Mutating a minibinder against a Rotaria B30.2/SPRY protein

The target is a B30.2/SPRY domain-containing protein from an unclassified Rotaria, possibly only one domain of it. The site spans strands, loops and helices, mixing aromatic side chains with charged ones.

Target sequence: MASQEQNSCEGFISSYKINIRILQSKLTIGAEHCQTKKVYRTEMDQDDVNNITQNICETCQHLFELLHELIENDGICSNKSLKLIEQETKLLLNVTLTVGFGRVSRQFNMEFQLESVQLDDITRLENIINEHTRRLEQLEWNANDRFDHATKLTSIWENEFKFQNLSPTDHVYLSDNDCTIRCQTHNNQERAIQDTQAYFGSSFGVRRMPTTEFTTETSSKEAIVITNQSFFPSNNKRYQSIRFNLHLSGSLKSDKILIGVVYQPNNKQWSNIASSDDTWLLNVGSGSIQHSNFSPRQYTWPIRPISLLSKDNANRTSHVDVLFDIHSRCLAFRIDDQTEDQWAFYLPKNLRIDQLYPIVILNSSTVSISIDI

The 74-residue starting binder: SFRRQARRLARRLRNPPTFRRFLRAQAIYIRREEGVNDPDEIEDRIRQRYVGVFLRIDHERVDRQFDRLHRWLS

In silico complex, binder last:
Amino acid sequence: MASQEQNSCEGFISSYKINIRILQSKLTIGAEHCQTKKVYRTEMDQDDVNNITQNICETCQHLFELLHELIENDGICSNKSLKLIEQETKLLLNVTLTVGFGRVSRQFNMEFQLESVQLDDITRLENIINEHTRRLEQLEWNANDRFDHATKLTSIWENEFKFQNLSPTDHVYLSDNDCTIRCQTHNNQERAIQDTQAYFGSSFGVRRMPTTEFTTETSSKEAIVITNQSFFPSNNKRYQSIRFNLHLSGSLKSDKILIGVVYQPNNKQWSNIASSDDTWLLNVGSGSIQHSNFSPRQYTWPIRPISLLSKDNANRTSHVDVLFDIHSRCLAFRIDDQTEDQWAFYLPKNLRIDQLYPIVILNSSTVSISIDI
Amino acid sequence: SFRRQARRLARRLRNPPTFRRFLRAQAIYIRREEGVNDPDEIEDRIRQRYVGVFLRIDHERVDRQFDRLHRWLS
């Protein structure tokens, strides 16, 4: 198998991407400016290493290890430092080593001159374009535009999502080709039946069977659904998002509206899936995030829940975006077009992201939730 | 505000020695005060606590800093 760490290393110092490698008993130092994409390099044999390092490094491997340590520590270690000095046509890489012997200290300097490497104009422009694209993605993420960018890209590239009812409960009502979920409650159905029976019967009173347990069964029922496809069906896409449209009729004071993701739902007991270690949720009503075993929330800095609550709106529509950035492994939520700070989760590296599924949990018939295409 | 505070910290963490010291201080606190010694669990706690900050930093730099933290914890 190939050696992984003894023949090459790469890192960033100042505004440069530095690479060090040993090939055929020679050590190569390369530097590429992160913005202009100017490239500099030098190549040294054993004699060059001995001369430039004043015999402090006897072999190319010794110098490689020294430079590797400096790059791993961002150019500064306890008694040594690496500095880059730009000149007109060269880049100087200066390594300073300070050695102390009681009250005496000595400073050793090693200077490596990297020569400019000419790239053809097309290659240089492509490298600049790629770096600017990367910087723009970072700026969009920092400026809270990442949801709009990812939502637009996802709608172009994603398969159609639909809800699927894998729950054994009968509280799930799917409509609009399984793209809309509502919670069914039996209390309203039973009340309507009893009122009809009382209306039709002469002196036939409201007849309650010894099934009073049936009426107690209807309290605190939840509809729980996941999507038919994993939220992340491919590891090659950087951003994944899904938008849920909410239609709200009536007060939301006590309603539970939970939206998020669940890991490996096929292995879960549905009665407690909301409190599972593998479930990450936004409570839409309170704007708070929840994950039962990822505590404490007081350590998530900074924390600002975003609430969707409306005190007395009769009918209202809203949307909730769920976004995941595969590179940073951060899950985020947005309610409507709010640009304030968003709650986010970091998903552990051990999770197989292709087994994450969007999940919706409702306990009220006054709320319907649709997947936006 | 949270957004402003996260931006200010993220800007300071662009300096790699500052970032490294920050992570080591967090890891020491987690070991001493929370009793967690597993480097993977330490990383998960730090990443979740500062998710709003790390989202504002180049992900490759964040990953590299945590790889260094793992080696230091070993």

All structures and changes in binding here are computed by a model, not measured. Each step mutates the parent sequence, the best binder so far.

What happens with phenylalanine 2 to serine, arginine 20 to phenylalanine and arginine 47 to glutamine? Computed binding goes down. In the parent sequence, Phe2 rests on target Trp301 and Pro302, and Arg47 on target Tyr346. Losing either contact may matter, but the variant cannot be placed reliably.

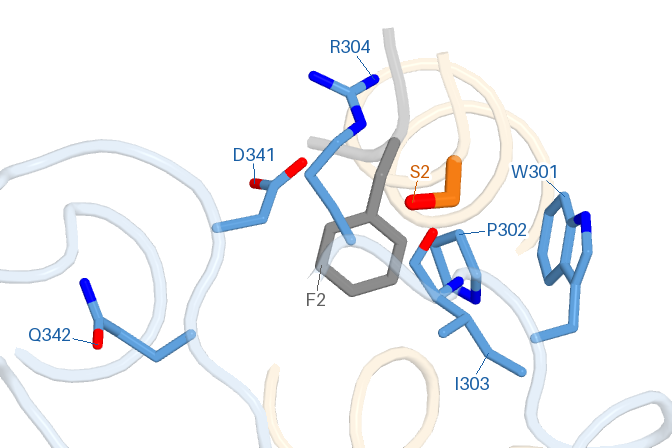
Phenylalanine 2 to serine on the earlier pose, near target Trp301 and Pro302, with the old side chain gray, the new orange and the target blue. The close-ups each come from a single predicted structure, whose polar contacts are dashed; a bond that most other predictions lack is treated as absent in the text.

What about leucine 9 to methionine, arginine 47 to asparagine and valine 53 to tryptophan? Predicted affinity is lower. Val53, in helix 3, sits against target Trp301, where tryptophan may be too bulky. Arg47 is also replaced, and the uncertain pose leaves the cause open.

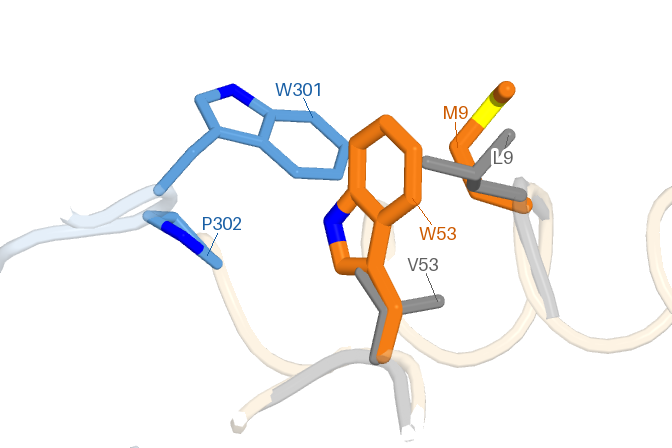
Valine 53 to tryptophan and leucine 9 to methionine on the earlier pose, with target Trp301 and Pro302.

How do isoleucine 57 to threonine, aspartate 58 to phenylalanine and glutamine 65 to arginine fare? They are predicted to weaken binding. The binder's loop residue Asp58 forms a salt bridge with target Arg134, which phenylalanine cannot do. The new contacts are unresolved.

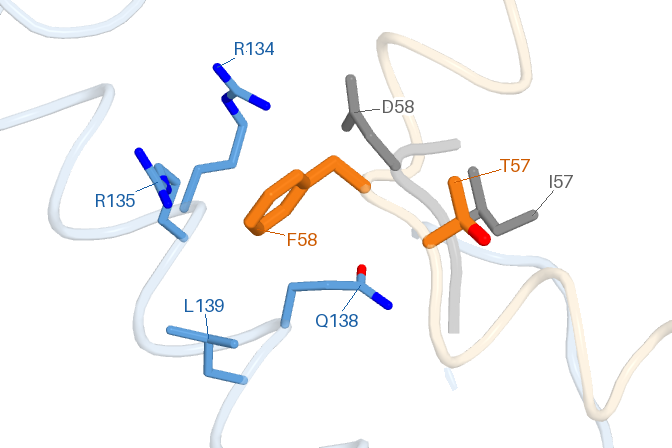
Aspartate 58 to phenylalanine and isoleucine 57 to threonine, near target Arg134 and Gln138.

What comes of phenylalanine 2 to glycine, leucine 9 to isoleucine and histidine 59 to glutamine? Computed binding holds about level, and the parent sequence stays. In helix 1, Gly2 only grazes target Trp301, while Ile9 gains a contact with target Tyr299, perhaps compensating.

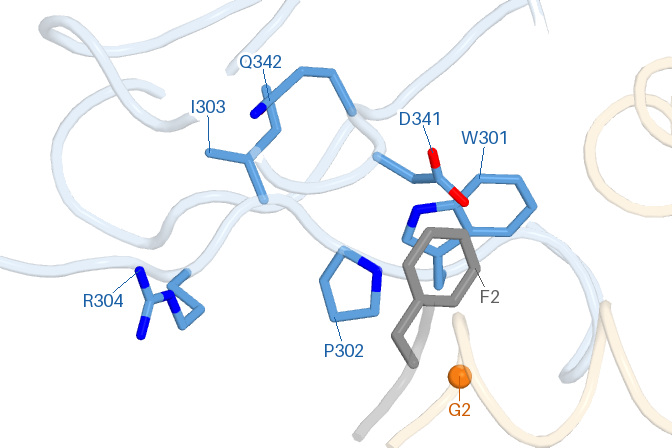
Phenylalanine 2 to glycine, near target Trp301 and Pro302.

And arginine 3 to lysine, proline 17 to glutamine and glutamate 43 to glutamine? This variant is inferior by the score, with no dependable pose. Neutral glutamine cannot keep Glu43's salt bridge to target Lys349, a plausible cost. The contacts of Arg3 and Pro17 with target Asp341 and Asp74 may also suffer.

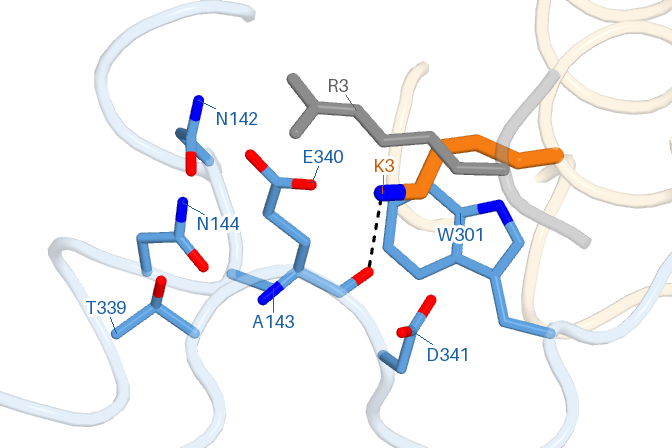
Arginine 3 to lysine, near target Glu340 and Asp341.

What do phenylalanine 2 to tyrosine, alanine 6 to lysine and glutamine 48 to histidine do? Computed binding goes down. Gln48 hydrogen-bonds to the target backbone at Ala344 and Tyr346, and small Ala6 fits against target Pro302. Histidine may miss those bonds and lysine may crowd the fit, though the new arrangement is unclear.

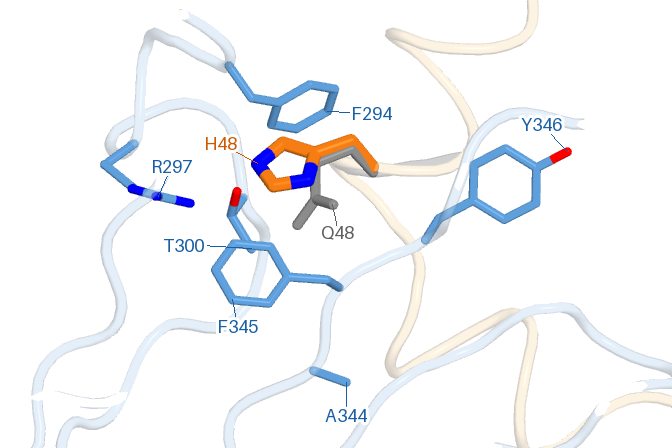
Glutamine 48 to histidine on the earlier pose, near target Ala344, Phe345 and Tyr346.

How about leucine 55 to aspartate, aspartate 58 to serine and arginine 61 to phenylalanine? Predicted affinity is lower. A charge replaces the leucine lying against target Cys330, and serine cannot keep the salt bridge to target Arg134. Either could contribute, but no trustworthy pose emerges.

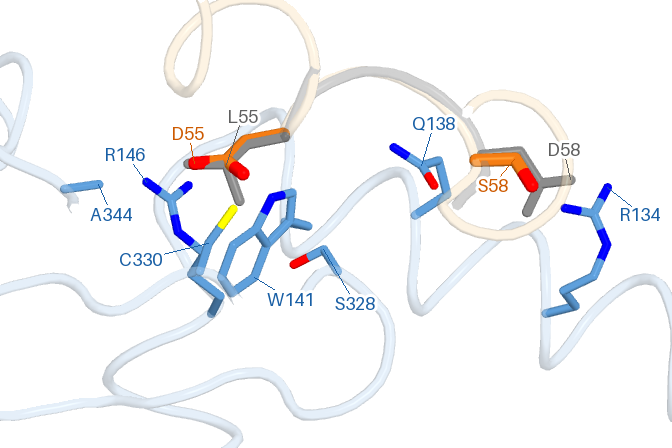
Leucine 55 to aspartate and aspartate 58 to serine on the earlier pose, near target Cys330 and Arg134.

What follows from phenylalanine 2 to proline, arginine 49 to alanine and arginine 61 to glutamate? Predicted affinity is about unchanged, so none is kept. Binder position 49 loses its backbone hydrogen bond with target Trp301. Arg3 gains a salt bridge to target Asp341 and Tyr50 meets target Gln298, possibly offsetting that.

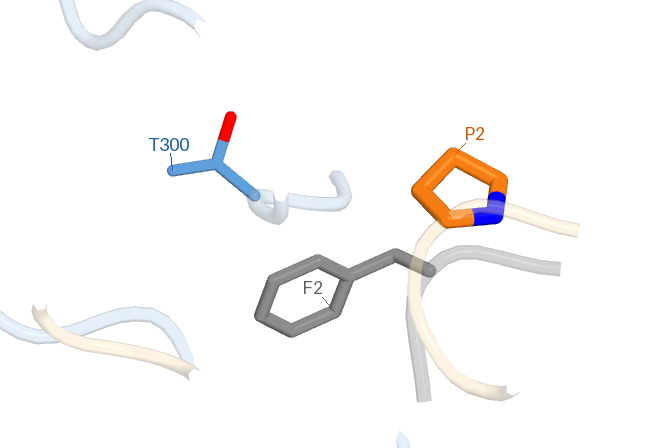
Phenylalanine 2 to proline near target Thr300, with the old binder laid onto the new pose.

What if the step is arginine 47 to valine, arginine 61 to lysine and arginine 68 to lysine? It is predicted to weaken binding. The lysines preserve charge in helix 4, whereas valine lacks the long side chain that lies along target Tyr346. That makes position 47 a suspect, though the binder's placement is uncertain.

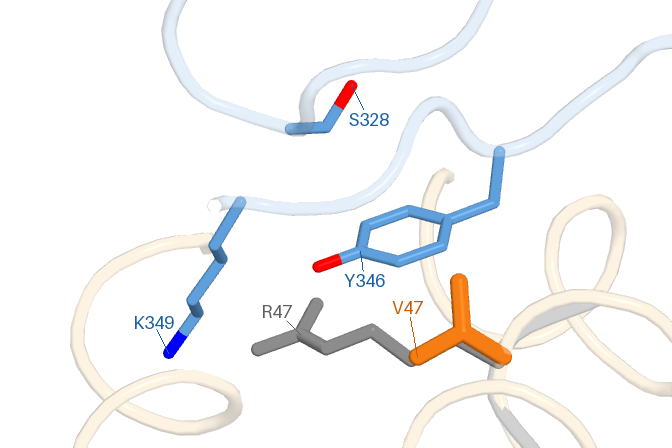
Arginine 47 to valine on the earlier pose, near target Tyr346.

How do arginine 3 to lysine, tyrosine 29 to serine and glutamate 34 to isoleucine compare? Computed binding hardly moves, and the parent sequence stays. Arg3's contact with target Asp341 gives way to salt bridges from Lys3 and Arg7 to target Glu340. Binder positions 29 and 34 have no lasting contact before or after.

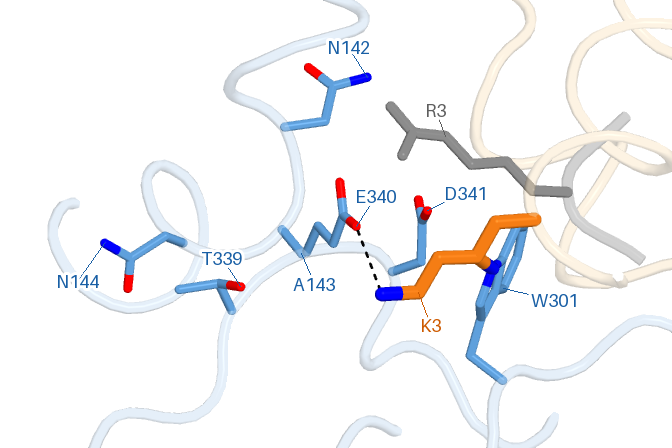
Arginine 3 to lysine, beside target Glu340 and Asp341.

What results from phenylalanine 2 to glycine, glutamate 43 to aspartate and arginine 61 to glycine? The variant is inferior by the score, and its pose is unresolved. Gly2 is tolerated in an earlier step, so perhaps the shorter Asp43 reaches target Lys349 poorly, or Gly61 loosens helix 4.

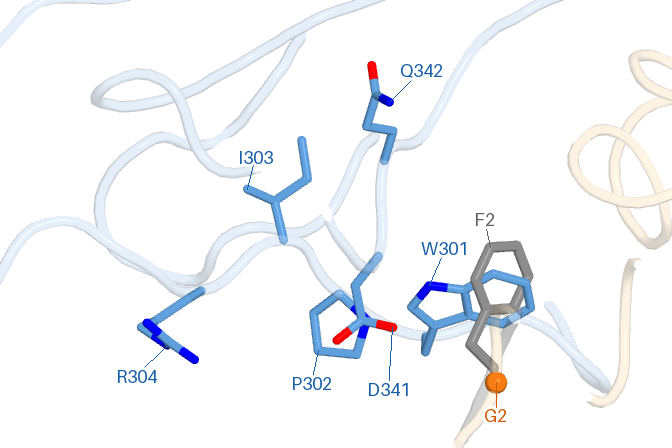
Phenylalanine 2 to glycine, beside target Trp301 and Pro302.

What about leucine 55 to asparagine, histidine 59 to tyrosine and arginine 61 to glutamate? Computed binding goes up, and this becomes the parent sequence. Where His59 only brushes the target, Tyr59 lies against target Arg238 and His327 and hydrogen-bonds to the latter. Asn55 keeps the contact with target Cys330 and adds Trp343, while Glu61 leaves target Phe12. Tyrosine's longer reach may help, but no mutation is isolated.

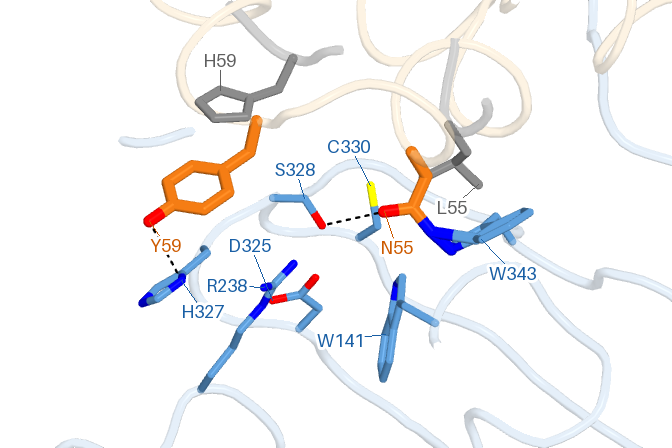
Leucine 55 to asparagine and histidine 59 to tyrosine, near target Arg238, His327, Cys330 and Trp343.

What happens with arginine 7 to aspartate, arginine 21 to methionine and tyrosine 59 to methionine? Predicted affinity is far lower, and the binder has no reliable placement. Arg7 pairs with target Asp341, which aspartate would likely repel. Methionine also lacks the ring and hydroxyl that Tyr59 offers target His327.

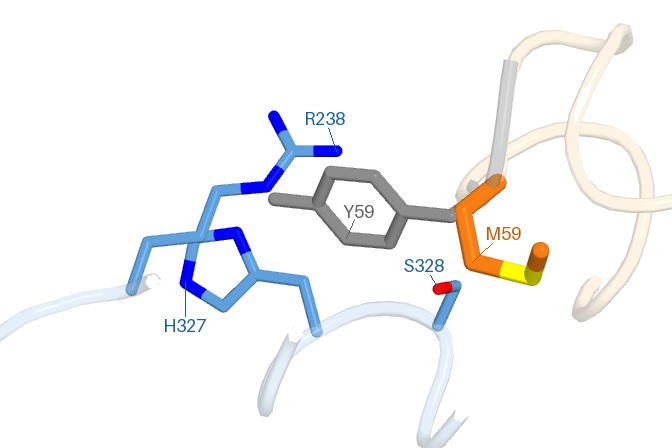
Tyrosine 59 to methionine on the earlier pose, near target Arg238 and His327.

How do phenylalanine 2 to proline, arginine 56 to leucine and glutamate 60 to arginine fare? The variant is superior by the score, and all three carry forward. Pro2 keeps the contact with target Trp301, joined by Arg3. Leu56 gives up a salt bridge to target Asp341 for glancing contacts, and Arg60 has no steady partner, so the contacts do not clearly explain the gain.

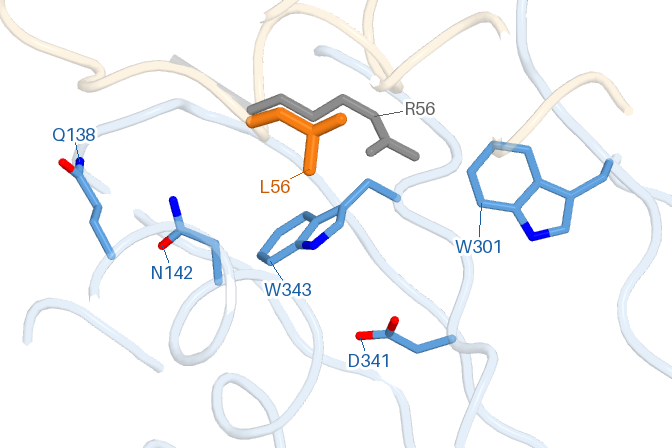
Arginine 56 to leucine, near target Asn142 and Asp341.

What do arginine 47 to valine, valine 51 to tyrosine and arginine 68 to tyrosine do? Computed binding goes down sharply. Val51 nestles against target Cys330 and Trp343, where tyrosine may not fit. Arg47's contact with target Tyr346 and Arg68's salt bridge to target Glu72 are also at stake, and no dependable pose separates these causes.

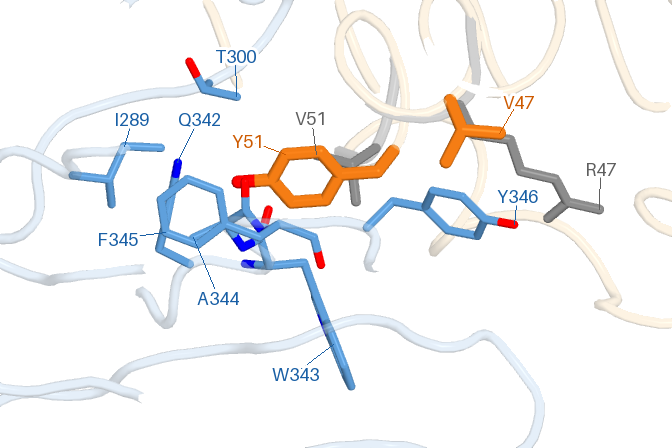
Valine 51 to tyrosine and arginine 47 to valine on the earlier pose, near target Trp343 and Tyr346.

What comes of glutamine 5 to glutamate, glutamate 34 to leucine and glycine 52 to proline? They are predicted to strengthen binding greatly, and all are kept. Gly52 scarcely meets the target, whereas Pro52 sits against target Tyr299 and Trp301. Glu5 retains the contact with target Tyr299, and Leu34 has no steady partner. Proline's ring suits aromatic faces, a plausible explanation, though it is not tested alone.

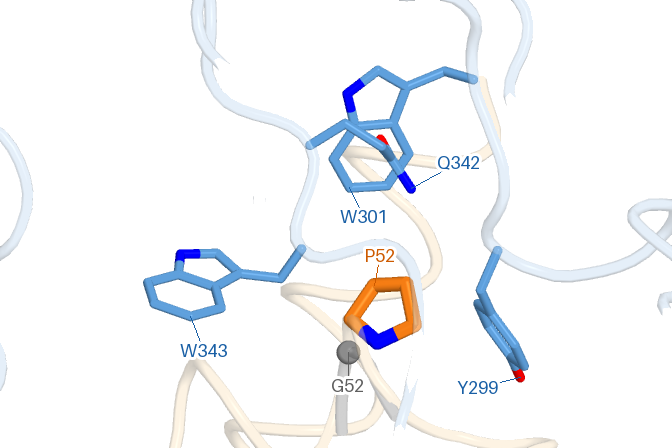
Glycine 52 to proline, near target Tyr299 and Trp301.

That step yields the best design, with a confidently modelled interface and far higher predicted affinity than the start: SPRREARRLARRLRNPPTFRRFLRAQAIYIRRELGVNDPDEIEDRIRQRYVPVFNLIDYREVDRQFDRLHRWLS

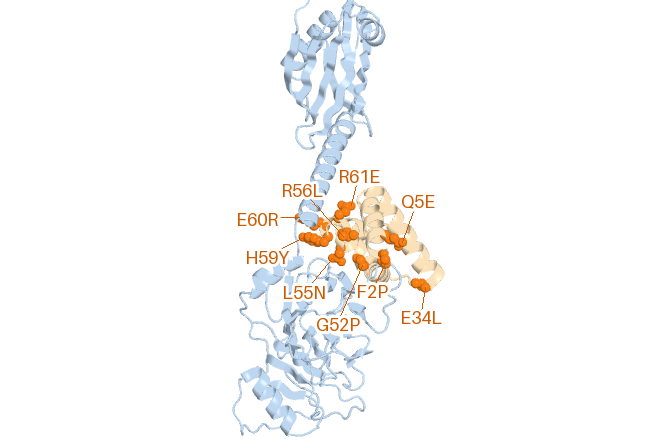
The final complex, with the target pale blue, the binder pale orange and side chains that differ from the start as orange spheres.

What does this target want from a binder? The predictions favor compact, nonpolar side chains on helix 3: Val51 against target Cys330 and Trp343 through Tyr346, Pro52 against target Tyr299 and Trp301, and Val53 against target Tyr299. They also favor a long Arg47 along target Tyr346, a Gln48 amide bonding to that residue's backbone, and an acidic Glu43 for target Lys349.

Around this core, the favored design has neutral, polar Asn55 hydrogen-bonding to target Arg146 and aromatic Tyr59 against target Trp141 and His327, with Asp58 retained in the loop between them. Binder Arg3, Arg60 and Glu61 complement target Glu340, Glu137 and Arg134, respectively, and binder position 2 need not be aromatic.

The predictions disfavor variants with bulky rings at binder positions 51 or 53, shorter side chains at 43 or 47, aspartate at 7 or 55, methionine at 59, or replacements for Gln48 or Asp58. Because every step combines mutations, each of these preferences is an inference.